Researcher: The binder covers a mostly helical surface, hydrophobic with charged edges, on ribosomal RNA large subunit methyltransferase H from Cyanophyceae.

The target sequence is: MAQSFPKVKIIAVGKVKKSWLKEGIALYAKRLPEIEMVEIKDSNKENEADKLLSLISAQDRLVVMAEYGKAYDSIAFANWLGREAFGTLVLFIGGPEGIGDRLRSHQSISLSAMTFPHEIARLVLLEQLYRAKTILNNGSYHK

The starting 64-residue minibinder is: HETAEERYQRLYKEMRELFEEIAREARKAGGENVEKKLKDMERALEELMAPLRKAVFEEARRNQ

Folding the sequences together gives this model.
């Protein structure tokens, strides 16, 4: 039975300022109606964590995007996304200070993108989500 | 009015400019393994640009 691409909320700290990044994000966002993007104002990592937690419900599954998280390649990421979930999957990209300490107990994943500055990581996450969607739908984009 | 190839080349050029800016700042700040980290970032950025090119060309076809 085919797995399905889930509804995803991306919560990210800070503005994307570079025009080529905004443009790349927009290209992938058009292909991903399942994705909602929410921006948190840049401050400090503990305030950002507090704001993040205020924006999610108990039914949401929060996953922190961080270099220290469990590493996934594109196929593993697609399979993980296709698993059954309650509520909305929430993917969090932290700001320049990184991930607040209170979020360390939450599930975390690492994509190769997590070595980037946070605004570049946003574009890479969207590309990886689109790639995962095409894998789940047996599309040719991945190849 | 920009072609898909012209659009891609502009995005690629802007990516290169951003990487060079990041590299200059990282080298100035220094730190452990800065050159290896920059090389890994450059490789990952180059790998991102191929699928981005595909997306640009697909967008152009959808707008025909």
């Amino acid at each position: 039975m085919a797995q399905s691409f889930p509804k995803v909320k991306i919560i990210a700290v800070g503005k994307v300022k570079k025009s080529w990044l905004k443009e790349g994000i927009a290209l992938y966002a058009k292909r991903l109606p399942e994705i909602e993007m929410v921006e948190i104002k840049d401050s400090n990592k503990e305030n950002e964590a507090d704001k993040l937690l205020s924006l999610i419900s108990a039914q949401d599954r929060l996953v922190v995007m961080a270099e220290y998280g469990k590493a996934y390649d594109s196929i593993a990421f697609a399979n993980w996304l296709g698993r059954e979930a309650f509520g909305t999957l929430v993917l969090f990209i932290g700001g320049p200070e990184g991930i607040g300490d209170r979020l360390r107990s939450h599930q975390s994943i690492s994509l190769s993108a997590m070595t980037f500055p946070h605004e570049i990581a946003r574009l890479v996450l969207l590309e990886q989500l689109y790639r995962a969607k095409t894998i789940l739908n047996n599309g040719s984009y991945h190849k | 009015h920009e072609t898909a190839e012209e659009r891609y080349q502009r995005l690629y050029k802007e990516m290169r400019e951003l990487f060079e800016e990041i590299a200059r700042e990282a080298r100035k700040a220094g730190g452990e393994n800065v050159e290896k980290k920059l090389k890994d970032m450059e490789r990952a950025l180059e790998e991102l640009m191929a699928p981005l090119r595909k997306a640009v060309f697909e967008e152009a076809r959808r707008n025909q």

Modeller: Every structure here, and every gain or loss in binding, is computed rather than measured. Each step modifies the best design so far and is compared with it.

Researcher: In binder helix 1, R7 forms a salt bridge with target E23 and touches L27, while I22 grazes target P117 and I120. Would R7K+I22Y disrupt binding?

Modeller: Yes, predicted binding weakens. Y22 settles against target P117, but K7 only brushes E23 and L27. The lost salt bridge may be responsible, though the replacements are not separated.

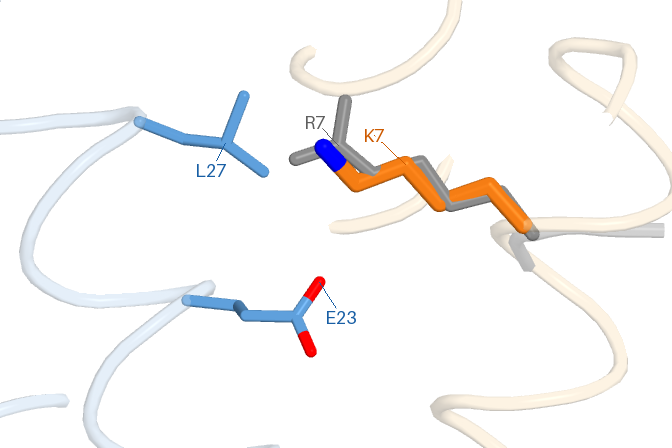
R7K beside target E23 and L27, with the old side chain gray, the new one orange and target residues blue. Each close-up shows one of several predicted models, with close polar atoms joined by dashes; the discussion ignores those that don't recur across predictions.

Researcher: In binder helix 2, E59 touches target L27 and pairs with K30 and R31. Should I expect E59Y to leave binding intact, or change it?

Modeller: Change it, much for the worse, in the prediction. No reliable bound arrangement emerges. Neutral tyrosine probably cannot stand in for an acid facing positive charges.

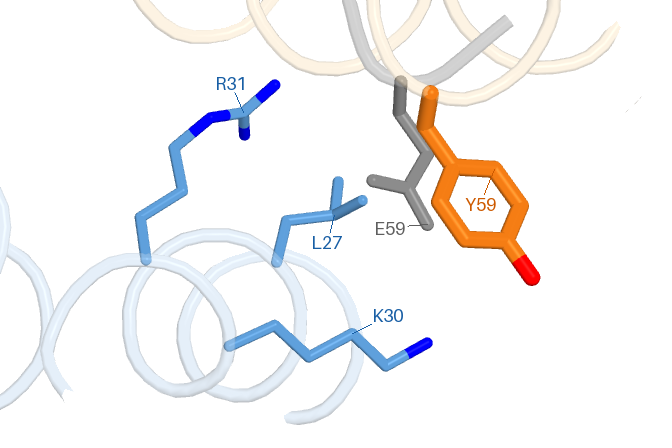
E59Y beside target L27, K30 and R31.

Researcher: Binder M41 rests against target loop residues F116 and P117. Does M41F help or hurt?

Modeller: It helps predicted binding and is carried forward. F41 keeps both partners; binder M49 gains target W20, while binder L48 loses target E127. A rigid aromatic ring plausibly fits the loop's rings better than flexible methionine.

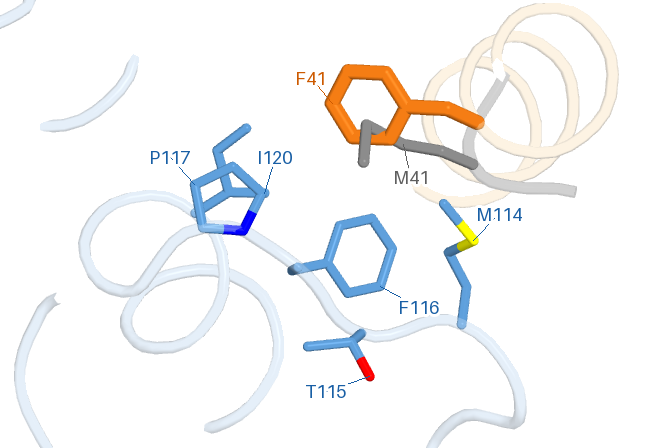
M41F beside target M114, F116, P117 and I120.

Researcher: Binder L52 lies against target Y28 and hydrogen-bonds to it through its backbone; binder E58 pairs with target R31 and hydrogen-bonds to Y130. Is L52F+E58Y predicted to bind more strongly?

Modeller: No, it appears to bind far more weakly, and its placement is uncertain. Crowding near target Y28 or losing the acid could each contribute.

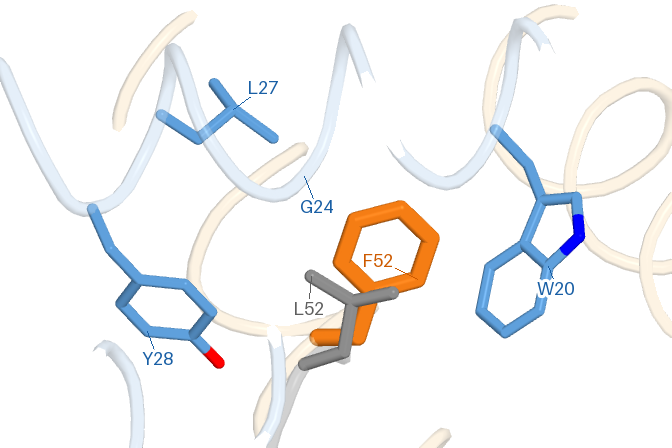
L52F beside target W20, G24, L27 and Y28.

Researcher: Binder L52 contacts target Y28, whereas V56 hardly reaches target L27. Is L52M+V56T worth synthesizing for tighter binding?

Modeller: No, it is predicted to bind far worse. M52 touches target G24, Y28 and L123 but loses the backbone hydrogen bond, which may matter. T56 still only skims target L27.

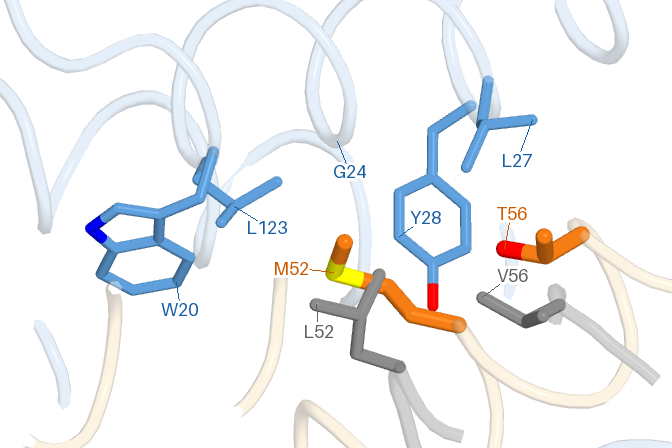
L52M+V56T beside target G24, L27, Y28 and L123.

Researcher: Binder F41 meets target F116 and P117; binder A55 touches target Y28, and its backbone hydrogen-bonds to R31. Would F41Y+A55E disrupt binding?

Modeller: Yes, modelled binding declines. Y41 keeps the loop contacts, and E55 gains a salt bridge to target R31 while binder E58 loses its own. The acids may compete, or the added hydroxyl may suit the hydrophobic loop poorly.

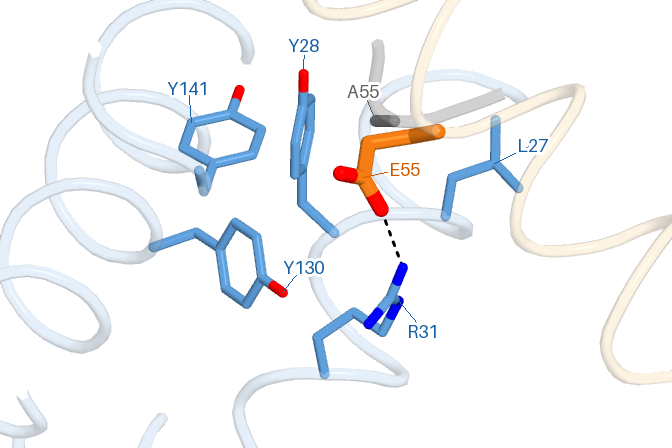
A55E beside target Y28 and R31.

Researcher: Binder E58 engages target R31 and Y130. Should I expect E58R to leave binding intact, or change it?

Modeller: Expect a change for the worse. R58 lies against target R31, which loses its bonds to binder A55 and E59. Repulsion between the arginines is the likely cause.

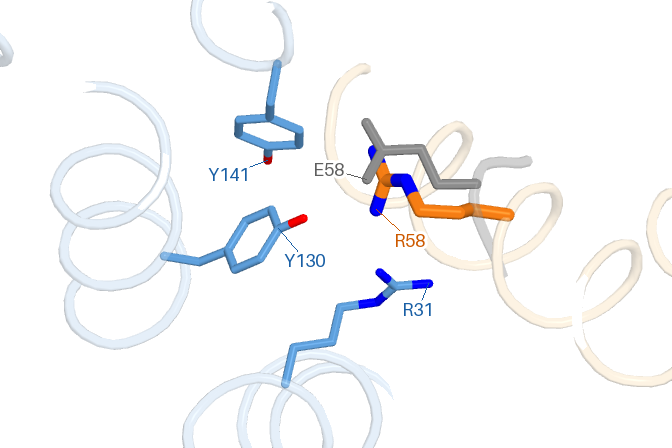
E58R beside target R31, Y130 and Y141.

Researcher: With binder F41 on target F116 and P117, and V56 grazing target L27, does F41L+V56M help or hurt?

Modeller: It hurts predicted binding greatly. Both new residues keep the old partners, so their contacts do not explain it. Leucine may fill the space less well, and elsewhere binder E58 loses its bridge to target R31.

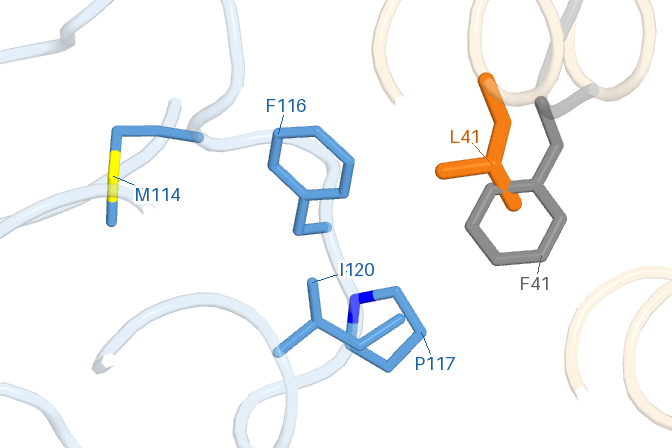
F41L beside target M114, F116, P117 and I120.

Researcher: Binder R7 pairs with target E23, and L52 sits against target Y28. Is R7Y+L52T predicted to bind more strongly?

Modeller: No, it appears far weaker, with no dependable binding geometry. Removing the positive charge and putting a small polar residue at a hydrophobic contact are both plausible costs.

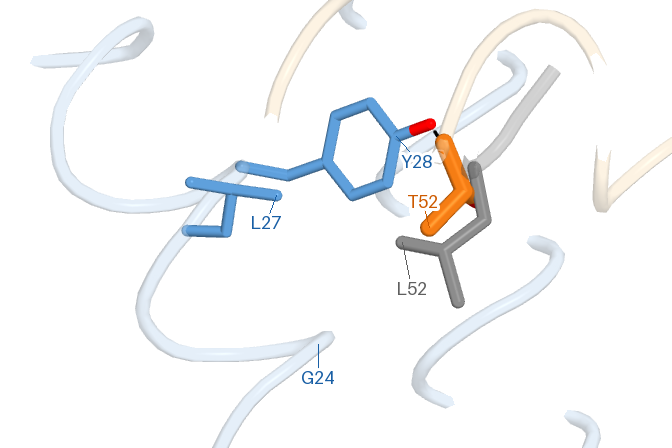
L52T beside target G24, L27 and Y28.

Researcher: Binder R7 spans target E23 and L27, while little A44 nestles against target M114 and F116. Is R7V+A44W worth synthesizing for tighter binding?

Modeller: No, computed binding is much worse. V7 loses the salt bridge, and W44 meets target V124, which binder L48 no longer touches. Tryptophan's bulk may shift the binder, though either replacement could do the damage.

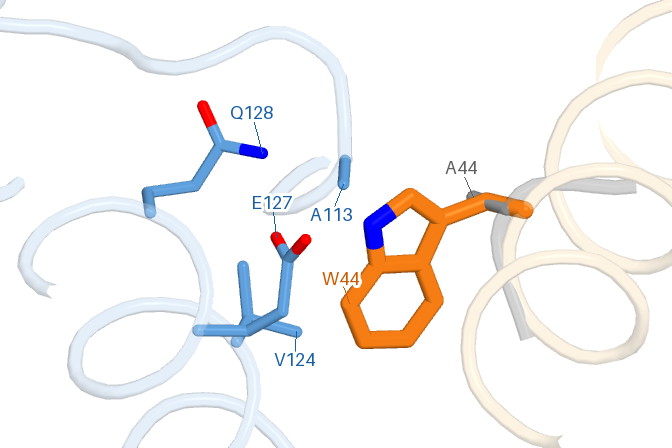
A44W beside target A113, V124, E127 and Q128, with the old binder laid onto the new pose.

Researcher: Binder F41 covers target F116 and P117. Would F41W disrupt binding?

Modeller: Yes, severely, according to the prediction. W41 hydrogen-bonds to the backbone of target T115 and touches P117 and I120, but leaves F116. The larger ring probably cannot sit where phenylalanine does.

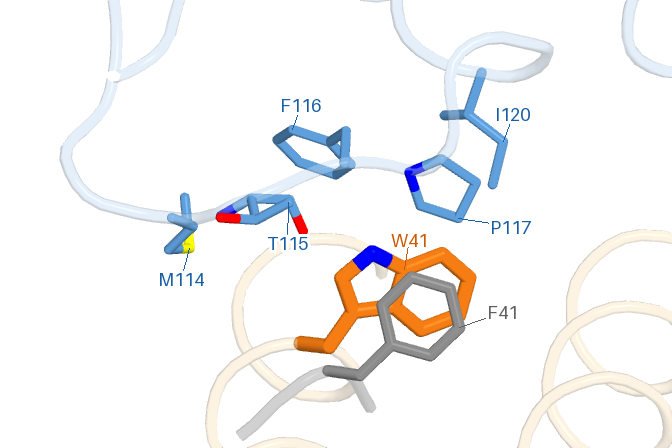
F41W beside target T115, F116, P117 and I120.

Researcher: Binder E14 leans on target W20 and hydrogen-bonds to its backbone and to S19; binder R62 lies against like-charged target R31. Should I expect E14W+R62W to leave binding intact, or change it?

Modeller: Expect a large change for the worse. W14 touches both partners without hydrogen bonds, and W62 finds no lasting contact. Binder E59 also loses its bridge to target R31. These losses may outweigh any relief from repulsion.

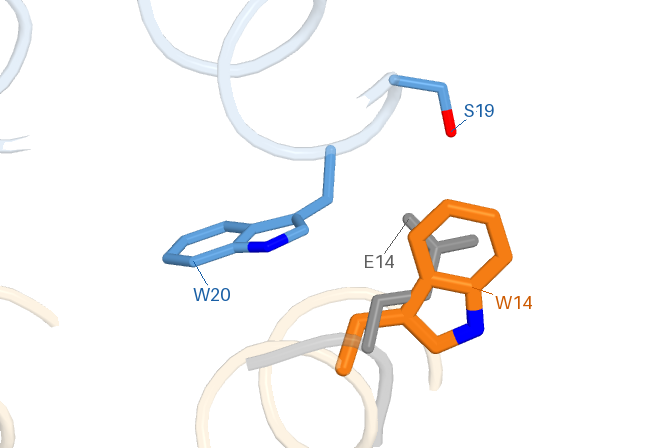
E14W beside target S19 and W20.

Researcher: Binder P51 touches target E127, and its backbone hydrogen-bonds to Y28; binder E59 pairs with target K30 and R31. Does P51A+E59D help or hurt?

Modeller: It helps in the prediction, and both replacements stay. A51 keeps proline's contacts, D59 holds target L27 and K30 without the R31 bridge, and binder L48 regains target E127. Removing proline may steady the helix, but neither replacement is isolated.

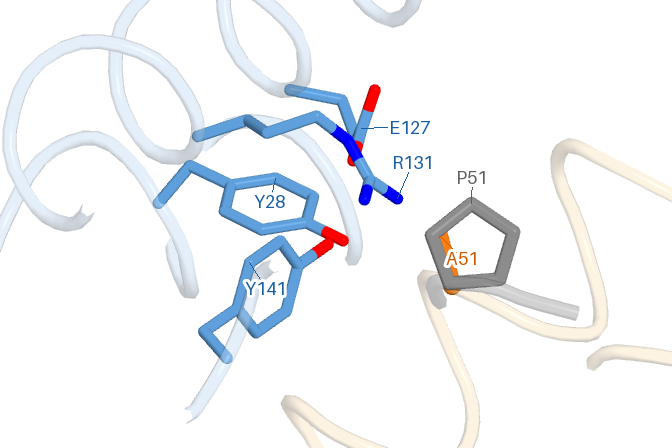
P51A beside target Y28, E127, R131 and Y141.

Researcher: Binder L48 sits among target L123, V124 and E127. Is L48M predicted to bind more strongly?

Modeller: No, it appears to bind more weakly. M48 keeps target L123 and reaches W20, but gives up V124 and E127. Branched leucine probably fits this helix surface better.

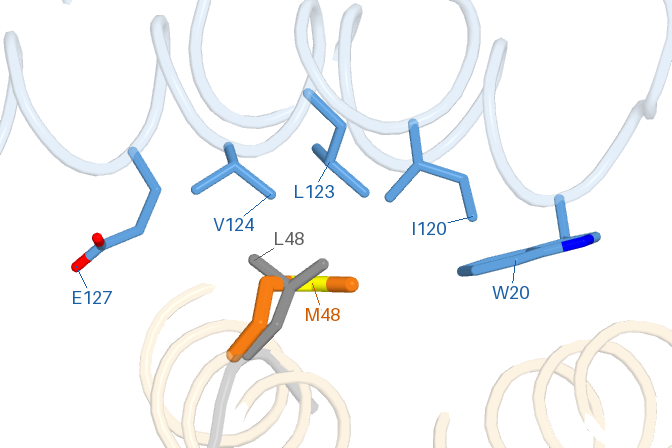
L48M beside target W20, L123, V124 and E127.

Researcher: Binder R10 forms a salt bridge with target E23. Is R10A worth synthesizing for tighter binding?

Modeller: No, it is expected to bind worse. A10 makes no persistent contact, and binder R7 no longer rests against target E23. The lost charge pair likely matters.

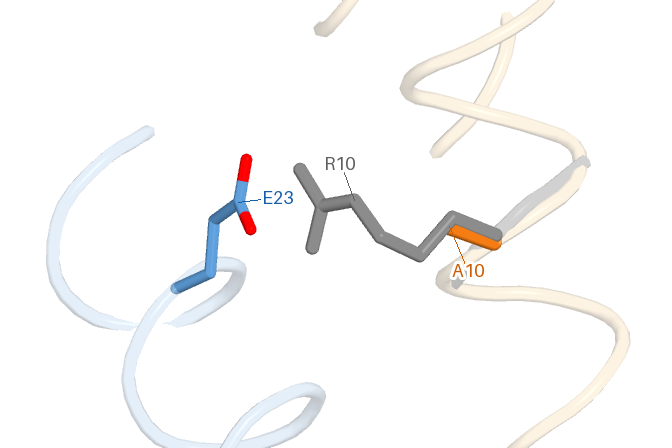
R10A beside target E23.

Researcher: Binder E14 hydrogen-bonds to target S19 and W20; binder A55 meets target Y28 and, through its backbone, R31. Would E14Q+A55V disrupt binding?

Modeller: No, it enhances predicted binding, and both are kept. Q14 stays against target W20 without the hydrogen bonds, so those seem dispensable. V55 reaches target L27, Y28, R31, Y130 and Y141. Valine plausibly fills that pocket better, though its share cannot be separated from glutamine's.

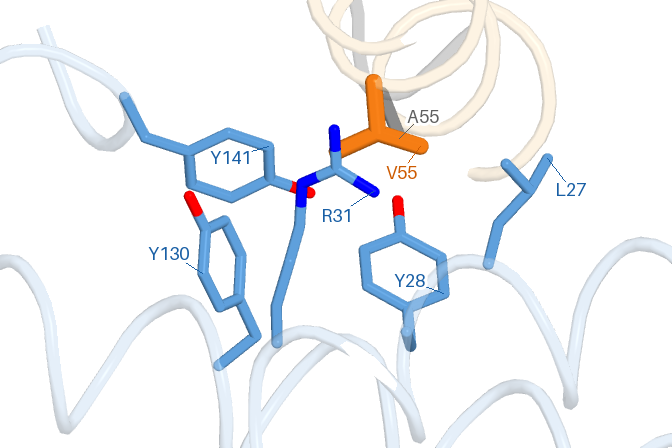
A55V beside target L27, Y28, R31, Y130 and Y141.

Researcher: Which design is best overall?

Modeller: The one carrying E14Q+M41F+P51A+A55V+E59D. It is predicted to bind far better than the start, with a confidently modelled interface.

Its sequence is: HETAEERYQRLYKQMRELFEEIAREARKAGGENVEKKLKDFERALEELMAALRKVVFEDARRNQ

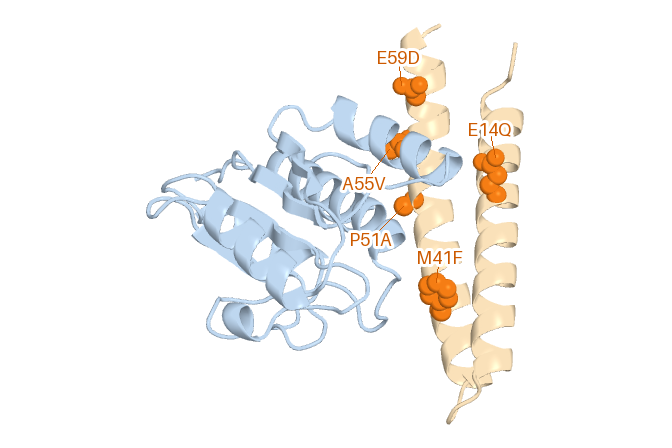
The final complex, with the target pale blue, the binder pale orange and side chains that differ from the start as orange spheres.

Researcher: What does this target want from a binder?

Modeller: The predictions favor closely sized hydrophobic side chains along binder helix 2. Phenylalanine at 41 suits target F116 and P117, and leucine at 48 suits target L123 and V124. Less directly, paired replacements support alanine at 44 and 51, leucine at 52 and valine at 55, the last three meeting target Y28. From helix 1, binder L11, Q14, M15 and L18 surround target W20.

At the edges, they favor complementary charges: binder arginines at 7 and 10 facing target E23, and acids at 58 and 59 near target K30 and R31. They argue against removing those charges, putting arginine at binder position 58, or enlarging F41 to tryptophan. A new hydrogen bond or salt bridge does not ensure a predicted gain when existing contacts are lost along the way.